Interviewer: A tyrosine flanked by an aspartate and two valines marks the site on our target, the RNA polymerase subunit Rpo3 from Pyrobaculum islandicum.

The target sequence is: MPKATIVEKTPLFLKAVIEGAYPSLVNSIRRVIISELPVMAIDYVVIVSNTSVMYDEMLAHRLGLVPLTTPLQALPPIEDCETGLVDPSECTVRLMLQINAESDKIVYSGDLVSERPDVVPVYKDIPIVKLVKGQSIILEAYAKLGRAKEHAKWQAALASYYYYPRIKVLDEKCKEECKDICKELTNPFECTFNKAWTCRDICGDRLIVEWDRYKYVFWVESFGNYDVETALREAFRILKKKFSDFITTLTQKAGSLVETKV

The starting nanobody is: QVQLVETGGGLVQPGGSLRLSCTASGFTFSDYAMNWVRQAPGKGLEWLSSISGSGGSTSYADSVKGRFTISRDNAKNTLYLQMNSLQPDDTAVYFCARLTTREWDKTGIKIYHPDYWGQGTQVTVSS

Computed backbone of the complex, before any changes:
């Protein structure tokens, strides 16, 4: 039975020790987190006026990279939007940018005005473009749910893991010789698996690196669209559905898998 | 050729109402979303409202929300703006504009523009 022990948890970051899981399961969770979590991002714009120095395509690109808060519980599931089960207007959030500069100013992400108070820029101080007196930007931006595997603007989180290292120091001089790589050789959260092997290259037989094939340090960092707990719950929901669909395909049809994406 | 002709402007007292019309020709009207935009004397453009090609989706600037209503009659190729509770600050030339259906997806963001504008109709709110 897999076991997880929390080492560090904040709203946007989690680190845990995972024991008793195959590498394939841990890697499957990691891949779902980095590529398949749904978040809101600007998908198209209607530009009424842009007299700034930044041309429309670059302006749109910068707007697309602004992270938006994503209330998964209040939005239709992304699958329902993709299949047409809900009205397209329920799957789209409009944000307005309407600025006529009366003096030199910088336009920030926080200048976007959202029709939904629960779908807004995560950070309000991202500079978009500088306007001089007399310039204007007037546009409607339309956000929808998407996944990072479709485009990087929809990336919700980073995740990674490494084998949990157990280090035995046979010569205390190794601590000094390896201090630029691992400040604490026996701390598996600072002296990670790869760092431990780098120190092994320096110290030779004076340092022993042991590890368990089924014990890992796993971490997740959310970009702020939602907290790490929401990200993990959604990742496990997606993974569970993938296994269910795979088992159904194997028991009913040979030769193909059915993706839940479309 | 594509034409958009605004009518219904004029002089009105504060608190009054006007209904603007924009008659479209030279294209399949129901295929295109439409905007209302105004420009006060000596000021820049101000977006007011948008409506989808079918008329099923509308949006409004905060400055006019609750006072102005956008609508369209696709059988008559006509866009409307009902303006209520008019104030002197609403004095402007009012334009209707057609939005492109062209997509630009080089950056992962589709970009749409007004591609045709009407000549505008003057609305003056004065006591």
């Amino acid at each position: 039975m897999p076991k997880a022990t929390i080492v560090e948890k904040t709203p946007l970051f989690l680190k845990a020790v995972i024991e008793g899981a195959y590498p394939s399961l841990v890697n499957s969770i990691r891949r779902v987190i980095i590529s398949e979590l749904p978040v809101m991002a600007i998908d198209y714009v209607v530009i009424v006026s842009n007299t700034s120095v930044m041309y429309d395509e670059m302006l749109a690109h910068r707007l697309g990279l602004v992270p938006l808060t994503t209330p998964l519980q209040a939005l239709p599931p992304i699958e329902d939007c993709e299949t047409g089960l809900v009205d397209p207007s329920e799957c789209t959030v409009r944000l307005m940018l309407q600025i006529n500069a009366e003096s030199d100013k910088i336009v920030y992400s926080g200048d976007l005005v959202s029709e939904r108070p629960d779908v807004v820029p995560v950070y309000k101080d991202i500079p978009i473009v500088k306007l001089v007196k007399g310039q204007s930007i007037i546009l409607e931006a339309y956000a929808k749910l998407g996944r990072a595997k479709e485009h990087a603007k929809w990336q919700a989180a980073l995740a990674s893991y490494y084998y949990y290292p157990r280090i035995k120091v046979l010569d205390e001089k190794c601590k000094e010789e390896c201090k630029d790589i691992c400040k604490e050789l026996t701390n598996p959260f600072e002296c990670t698996f790869n760092k431990a092997w780098t120190c092994r290259d320096i110290c030779g037989d004076r340092l022993i690196v042991e590890w368990d094939r089924y014990k890992y340090v796993f971490w997740v960092e959310s970009f702020g669209n939602y907290d790490v707990e929401t990200a993990l719950r959604e990742a496990f929901r997606i993974l569970k559905k993938k296994f269910s669909d795979f088992i159904t395909t194997l028991t009913q049809k040979a030769g193909s898998l059915v993706e839940t994406k479309v | 050729q594509v034409q958009l002709v605004e009518t219904g402007g004029g002089l009105v007292q504060p608190g009054g109402s006007l209904r603007l019309s924009c008659t479209a020709s030279g294209f399949t009207f129901s295929d295109y979303a439409m905007n209302w935009v105004r420009q006060a004397p000596g000021k820049g453009l101000e977006w007011l409202s948008s409506i989808s090609g079918s008329g099923g989706s509308t949006s409004y600037a905060d400055s006019v929300k609750g006072r102005f209503t956008i609508s369209r009659d696709n059988a008559k190729n006509t866009l409307y703006l009902q303006m209520n509770s008019l104030q002197p600050d609403d004095t402007a030339v009012y334009f209707c504009a057609r939005l492109t259906t062209r997509e630009w997806d080089k950056t992962g963001i589709k970009i749409y523009h007004p591609d045709y504008w009407g000549q505008g109709t003057q609305v003056t709110v004065s006591s």

How do they meet?

Designer: The binder's CDR3 loop pairs with the target strand carrying that tyrosine, Tyr44, while CDR2 and framework residues touch neighbouring strands. Every structure and binding outcome here is computed, not measured. Numbering runs sequentially along each chain, without an antibody scheme.

Interviewer: In CDR3, Leu99 rests on target Val46. How does affinity compare if we change leucine 99 to lysine?

Designer: Predicted affinity is lower, so the starting design remains our reference, the best so far. No reliable pose emerges. Lysine's compact charge may sit poorly beside valine.

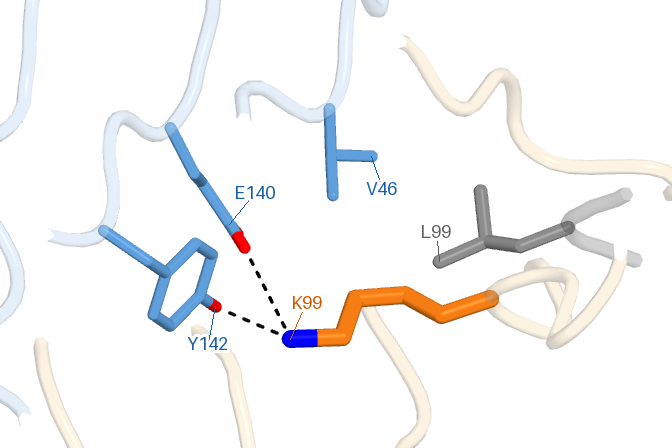
Leucine 99 to lysine, with the old side chain gray, the new one orange, and target Val46, Glu140 and Tyr142 blue. In every panel, a dashed line is a polar contact in that particular model; the text follows the consensus of the predictions, so the two can differ.

Interviewer: Is leucine 99 to glutamine favourable at that same contact?

Designer: It is predicted to be neutral, and leucine stays. Glutamine still touches target Val46, which may be enough to match leucine. Elsewhere, binder Ser59 gains a hydrogen bond to target Arg94, while binder Ile109 leaves target Tyr44.

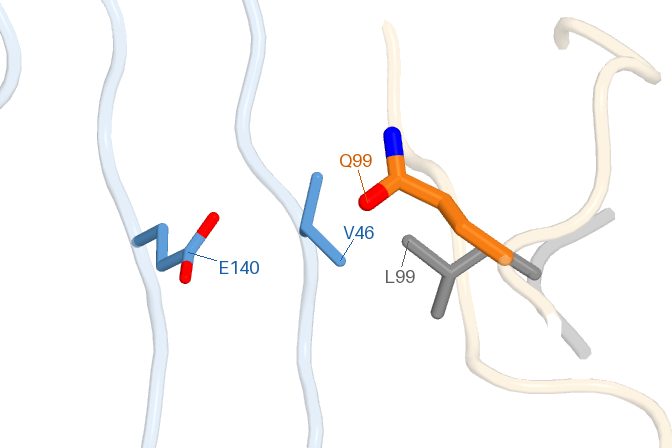
Leucine 99 to glutamine, beside target Val46 and Glu140.

Interviewer: Binder Tyr112 lies against target Tyr44 and Val46, with backbone hydrogen bonds to Val45 and Ile47. Would tyrosine 112 to leucine be an upgrade?

Designer: No, a predicted downgrade, with an uncertain pose. Leucine probably cannot cover the strand as a flat ring does.

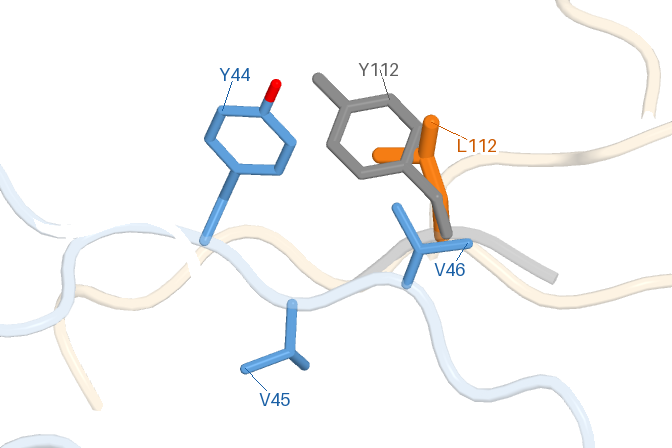
Tyrosine 112 to leucine, with target Tyr44, Val45 and Val46.

Interviewer: Back at target Val46, does leucine 99 to arginine loosen the binder's hold?

Designer: No, the modelled hold becomes firmer, and this variant is the new reference. Arginine also touches Val46, so contacts alone don't explain the gain. Its flat, charge-spreading tip may suit this surface better than lysine's.

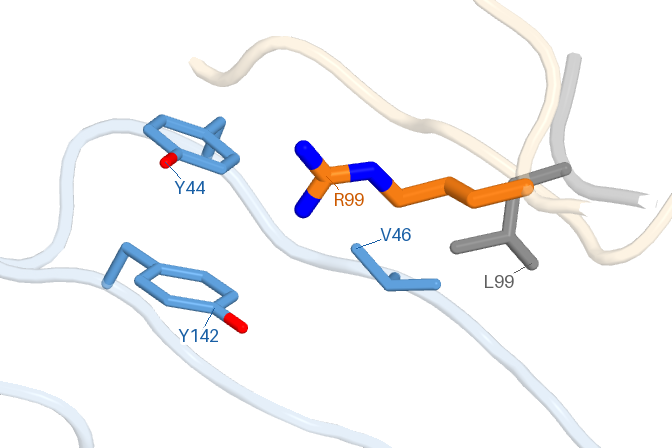
Leucine 99 to arginine, near target Tyr44, Val46 and Tyr142.

Interviewer: Is the interaction reinforced by tyrosine 112 to isoleucine, replacing the ring over target Tyr44 and Val46?

Designer: No, it is predicted to be severely undermined, and the binder cannot be placed with confidence. Both aliphatic replacements fall short, suggesting that hydrophobicity cannot stand in for the ring's shape.

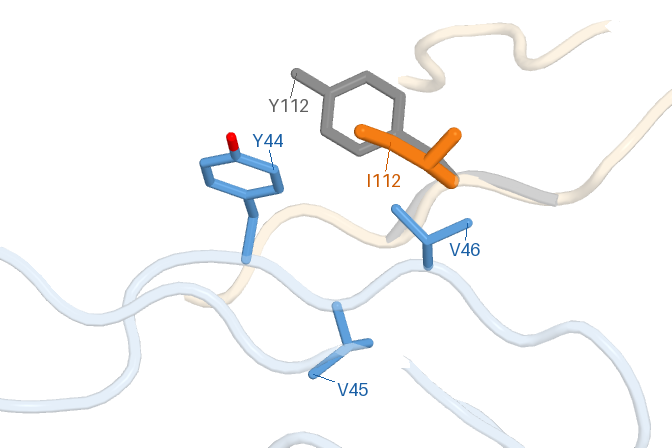
Tyrosine 112 to isoleucine, with target Tyr44, Val45 and Val46.

Interviewer: Binder Ile111 sits between the target's strand, at Val45 and Ile47, and its helix, at Asp56, Glu57 and Ala60. What does isoleucine 111 to valine do to affinity?

Designer: Computed affinity is far lower, so isoleucine stays. There is no trustworthy pose to inspect, but valine is one carbon smaller and may leave that groove underfilled.

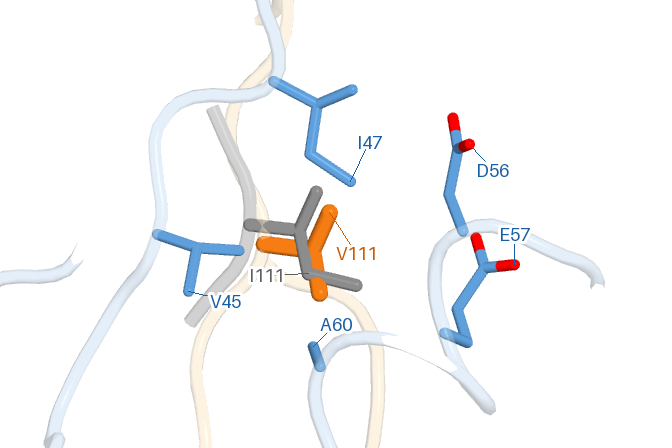
Isoleucine 111 to valine, among target Val45, Ile47, Asp56, Glu57 and Ala60.

Interviewer: Binder Pro114 touches target Val48. Is proline 114 to histidine a favourable substitution?

Designer: It is neutral in the prediction and isn't kept. Histidine retains that contact and hydrogen-bonds to the backbone of target Ile47. However, binder Ile111 loses contact with target Ile47 and Asp56, perhaps cancelling the benefit.

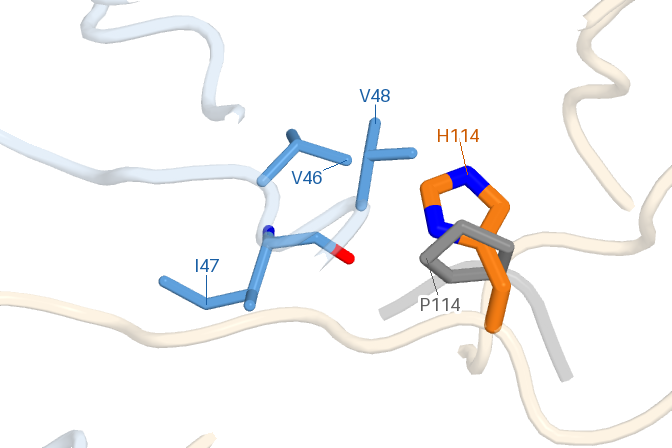
Proline 114 to histidine, beside target Val46, Ile47 and Val48.

Interviewer: Binder Lys110 pairs its backbone with target Asp43 and Val45, while its side chain lies along Tyr44 and forms a salt bridge with Asp43. Is lysine 110 to leucine an upgrade?

Designer: No, a large predicted downgrade, with no dependable pose. Leucine could offer the same backbone bonds, so the loss probably reflects lysine's charge and reach.

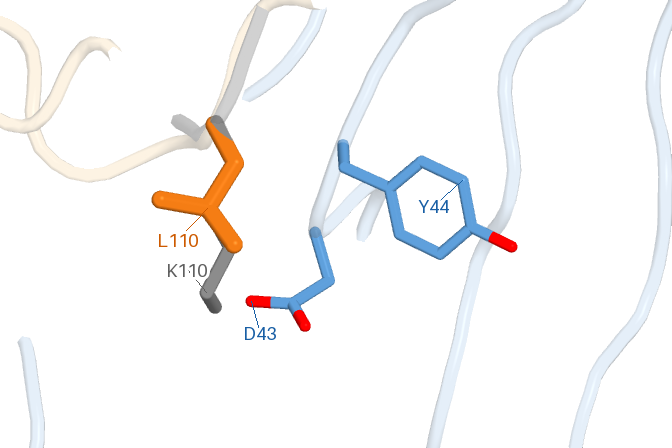
Lysine 110 to leucine, with target Asp43 and Tyr44.

Interviewer: Returning to the proline on target Val48, does proline 114 to tyrosine reduce the hold?

Designer: No, the predicted hold is firmer, and Tyr114 joins Arg99 in the reference. It spans target Val46 and Val48 and hydrogen-bonds to Glu140. Binder Trp47 also gains contact with target Arg94, though binder Ile111 leaves target Ile47. Tyrosine seems to suit this spot by covering both valines and reaching an acid that histidine doesn't engage.

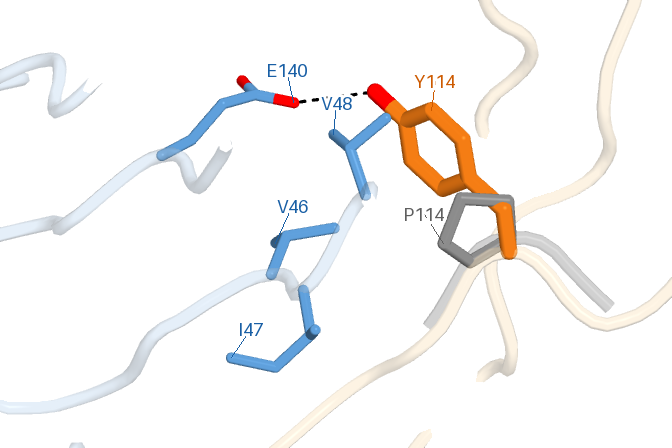
Proline 114 to tyrosine, with target Val46, Ile47, Val48 and Glu140.

Interviewer: Binder Ile109 nestles among target Tyr44, Ala60, Gly64 and Lys153. Would isoleucine 109 to lysine reinforce binding?

Designer: No, binding is expected to be badly undermined, and the pose is unresolved. The substitution probably forces a positive charge into a largely nonpolar hollow, next to the target's own lysine.

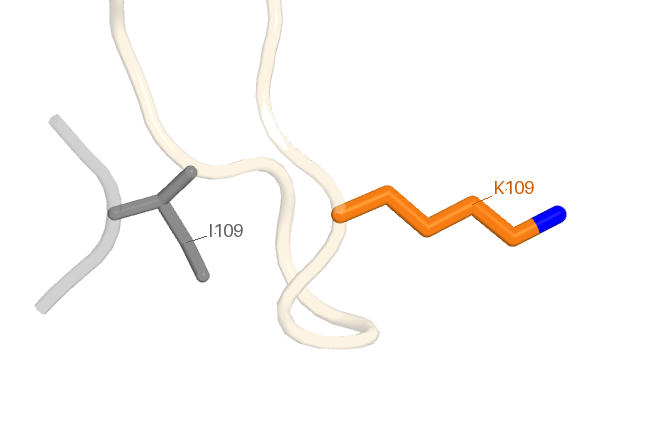
Isoleucine 109 to lysine, with the previous binder laid onto the new pose.

Interviewer: Binder His113 touches target Ile47 and hydrogen-bonds to Asp56. How does a variant with histidine 113 to tryptophan compare?

Designer: Predicted affinity is comparable, so the reference stands. Tryptophan makes both of those contacts, but binder Ser50 loses its hydrogen bond to target Glu140, and binder Ile111 slips off target Asp56. The extra bulk appears to buy nothing.

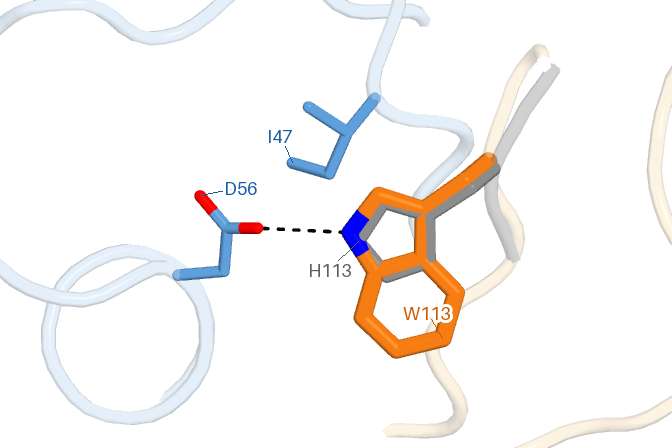
Histidine 113 to tryptophan, beside target Ile47 and Asp56.

Interviewer: And is histidine 113 to tyrosine favourable against those same partners, Ile47 and Asp56?

Designer: Yes, the prediction is favourable, and it is carried forward. Tyrosine keeps the hydrogen bond and lies against both target residues, while binder Ile111 regains target Ile47. All three rings make that bond, so the advantage probably comes from fit.

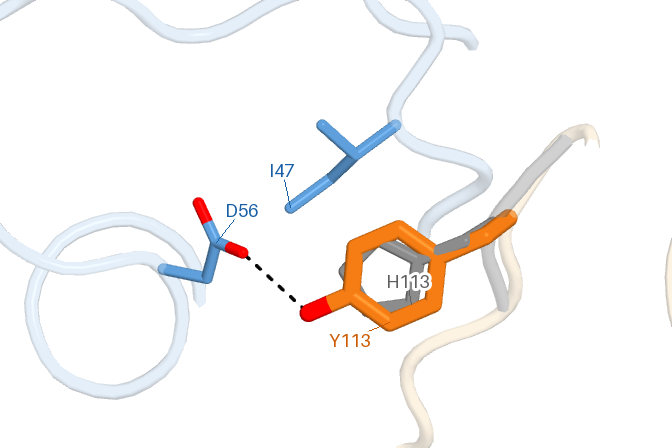
Histidine 113 to tyrosine, beside target Ile47 and Asp56.

Interviewer: In CDR2, Ser59 touches target Arg94 and hydrogen-bonds to it. Would serine 59 to tryptophan be an upgrade?

Designer: Yes, a predicted upgrade, and it enters the reference. The hydrogen bond goes, but tryptophan rests against Arg94, and binder Tyr114 adds packing with target Glu140. A broad ring against arginine may be worth more than a small polar contact that competes with water.

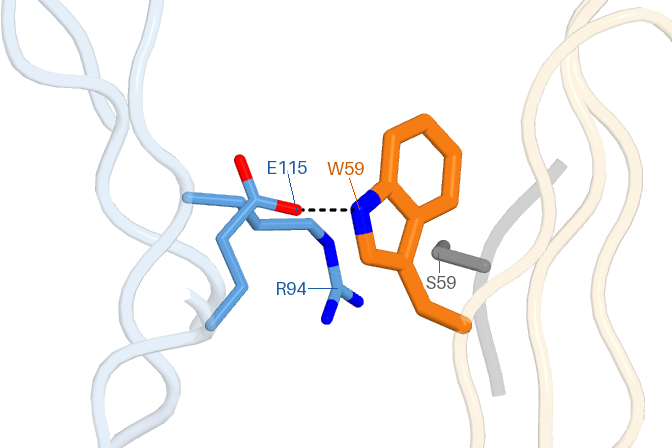
Serine 59 to tryptophan, near target Arg94 and Glu115.

Interviewer: Also in CDR2, Ser50 now only grazes target Glu140. Does serine 50 to tryptophan weaken the hold?

Designer: No, the modelled hold is about the same, and serine stays. Tryptophan merely brushes target Arg94, Glu140 and Tyr142. Glu140 gains packing and a hydrogen bond from binder Trp47, plus a salt bridge from binder Arg99. Meanwhile, binder Lys43 loses its salt bridge to target Glu102, and binder Ile109 leaves target Gly64. These shifts may offset each other.

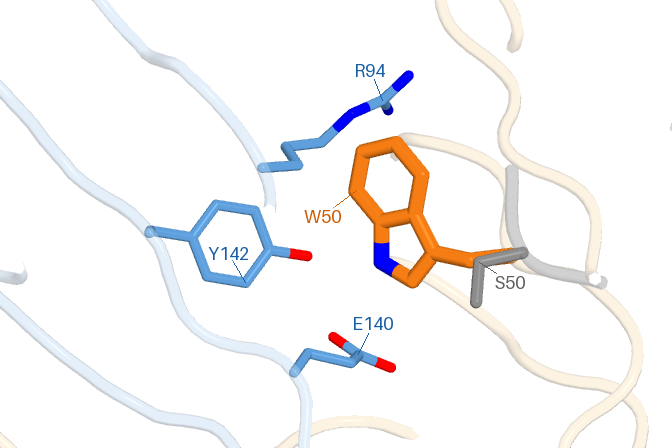
Serine 50 to tryptophan, with target Arg94, Glu140 and Tyr142.

Interviewer: Binder Arg99 rests on target Val46. Is the interaction reinforced by arginine 99 to phenylalanine?

Designer: No, it is greatly undermined in the prediction. Phenylalanine still touches Val46. At target Glu140, binder Trp47 gains a hydrogen bond and binder Tyr114 loses packing, which hardly explains so large a drop. Arginine's combination of shape and charge may matter, since neither lysine nor the uncharged alternatives match it.

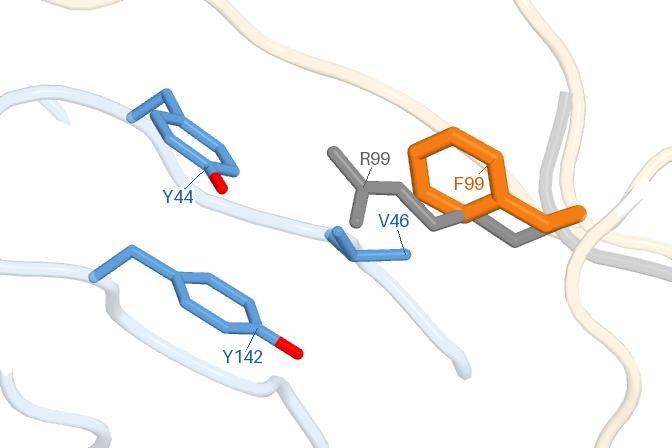
Arginine 99 to phenylalanine, near target Tyr44, Val46 and Tyr142.

Interviewer: Which variant ranks best overall?

Designer: The one combining serine 59 to tryptophan, leucine 99 to arginine, histidine 113 to tyrosine and proline 114 to tyrosine. It is predicted to bind far better than the start, with a confidently modelled interface.

Its sequence is: QVQLVETGGGLVQPGGSLRLSCTASGFTFSDYAMNWVRQAPGKGLEWLSSISGSGGSTWYADSVKGRFTISRDNAKNTLYLQMNSLQPDDTAVYFCARRTTREWDKTGIKIYYYDYWGQGTQVTVSS

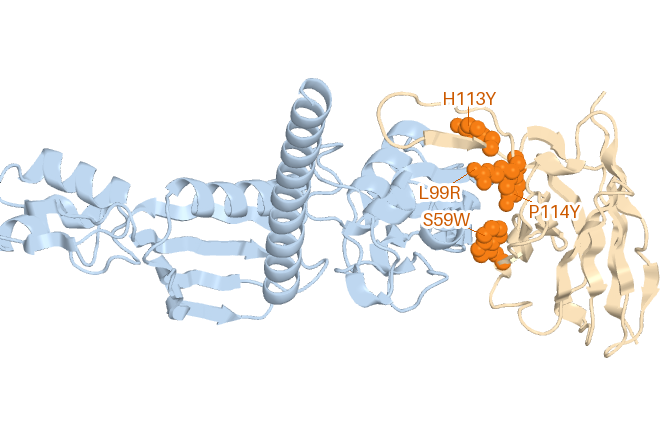
The final complex, with the target pale blue, the binder pale orange and the side chains that differ from the start as orange spheres.

Interviewer: What does this target want from a binder?

Designer: The predictions favour an interface carried by binder residues 109 to 114, with Lys110 and Tyr112 pairing their backbones with the target strand. They favour isoleucines at 109 and 111 to fill the spaces between strand and helix, lysine at 110 to meet target Asp43, and an aromatic ring at 112 over target Tyr44 and Val46. At 113 and 114, tyrosines do best, each covering nonpolar surface while hydrogen-bonding to a target acid, Asp56 and Glu140 respectively. Around that core, the preferences are Arg99 against target Val46 and Trp59 against target Arg94, with the framework touching target Met96, Gln98, Asn100 and Glu102.

On the binder, the predictions argue against lysine at 109, leucine at 110, shortening 111, aliphatic replacements at 112, and lysine or phenylalanine at 99. Bulk alone, as with tryptophan at 50 or 113, brings no expected gain: a larger side chain seems to help only where its shape and polar groups match the surface beneath it.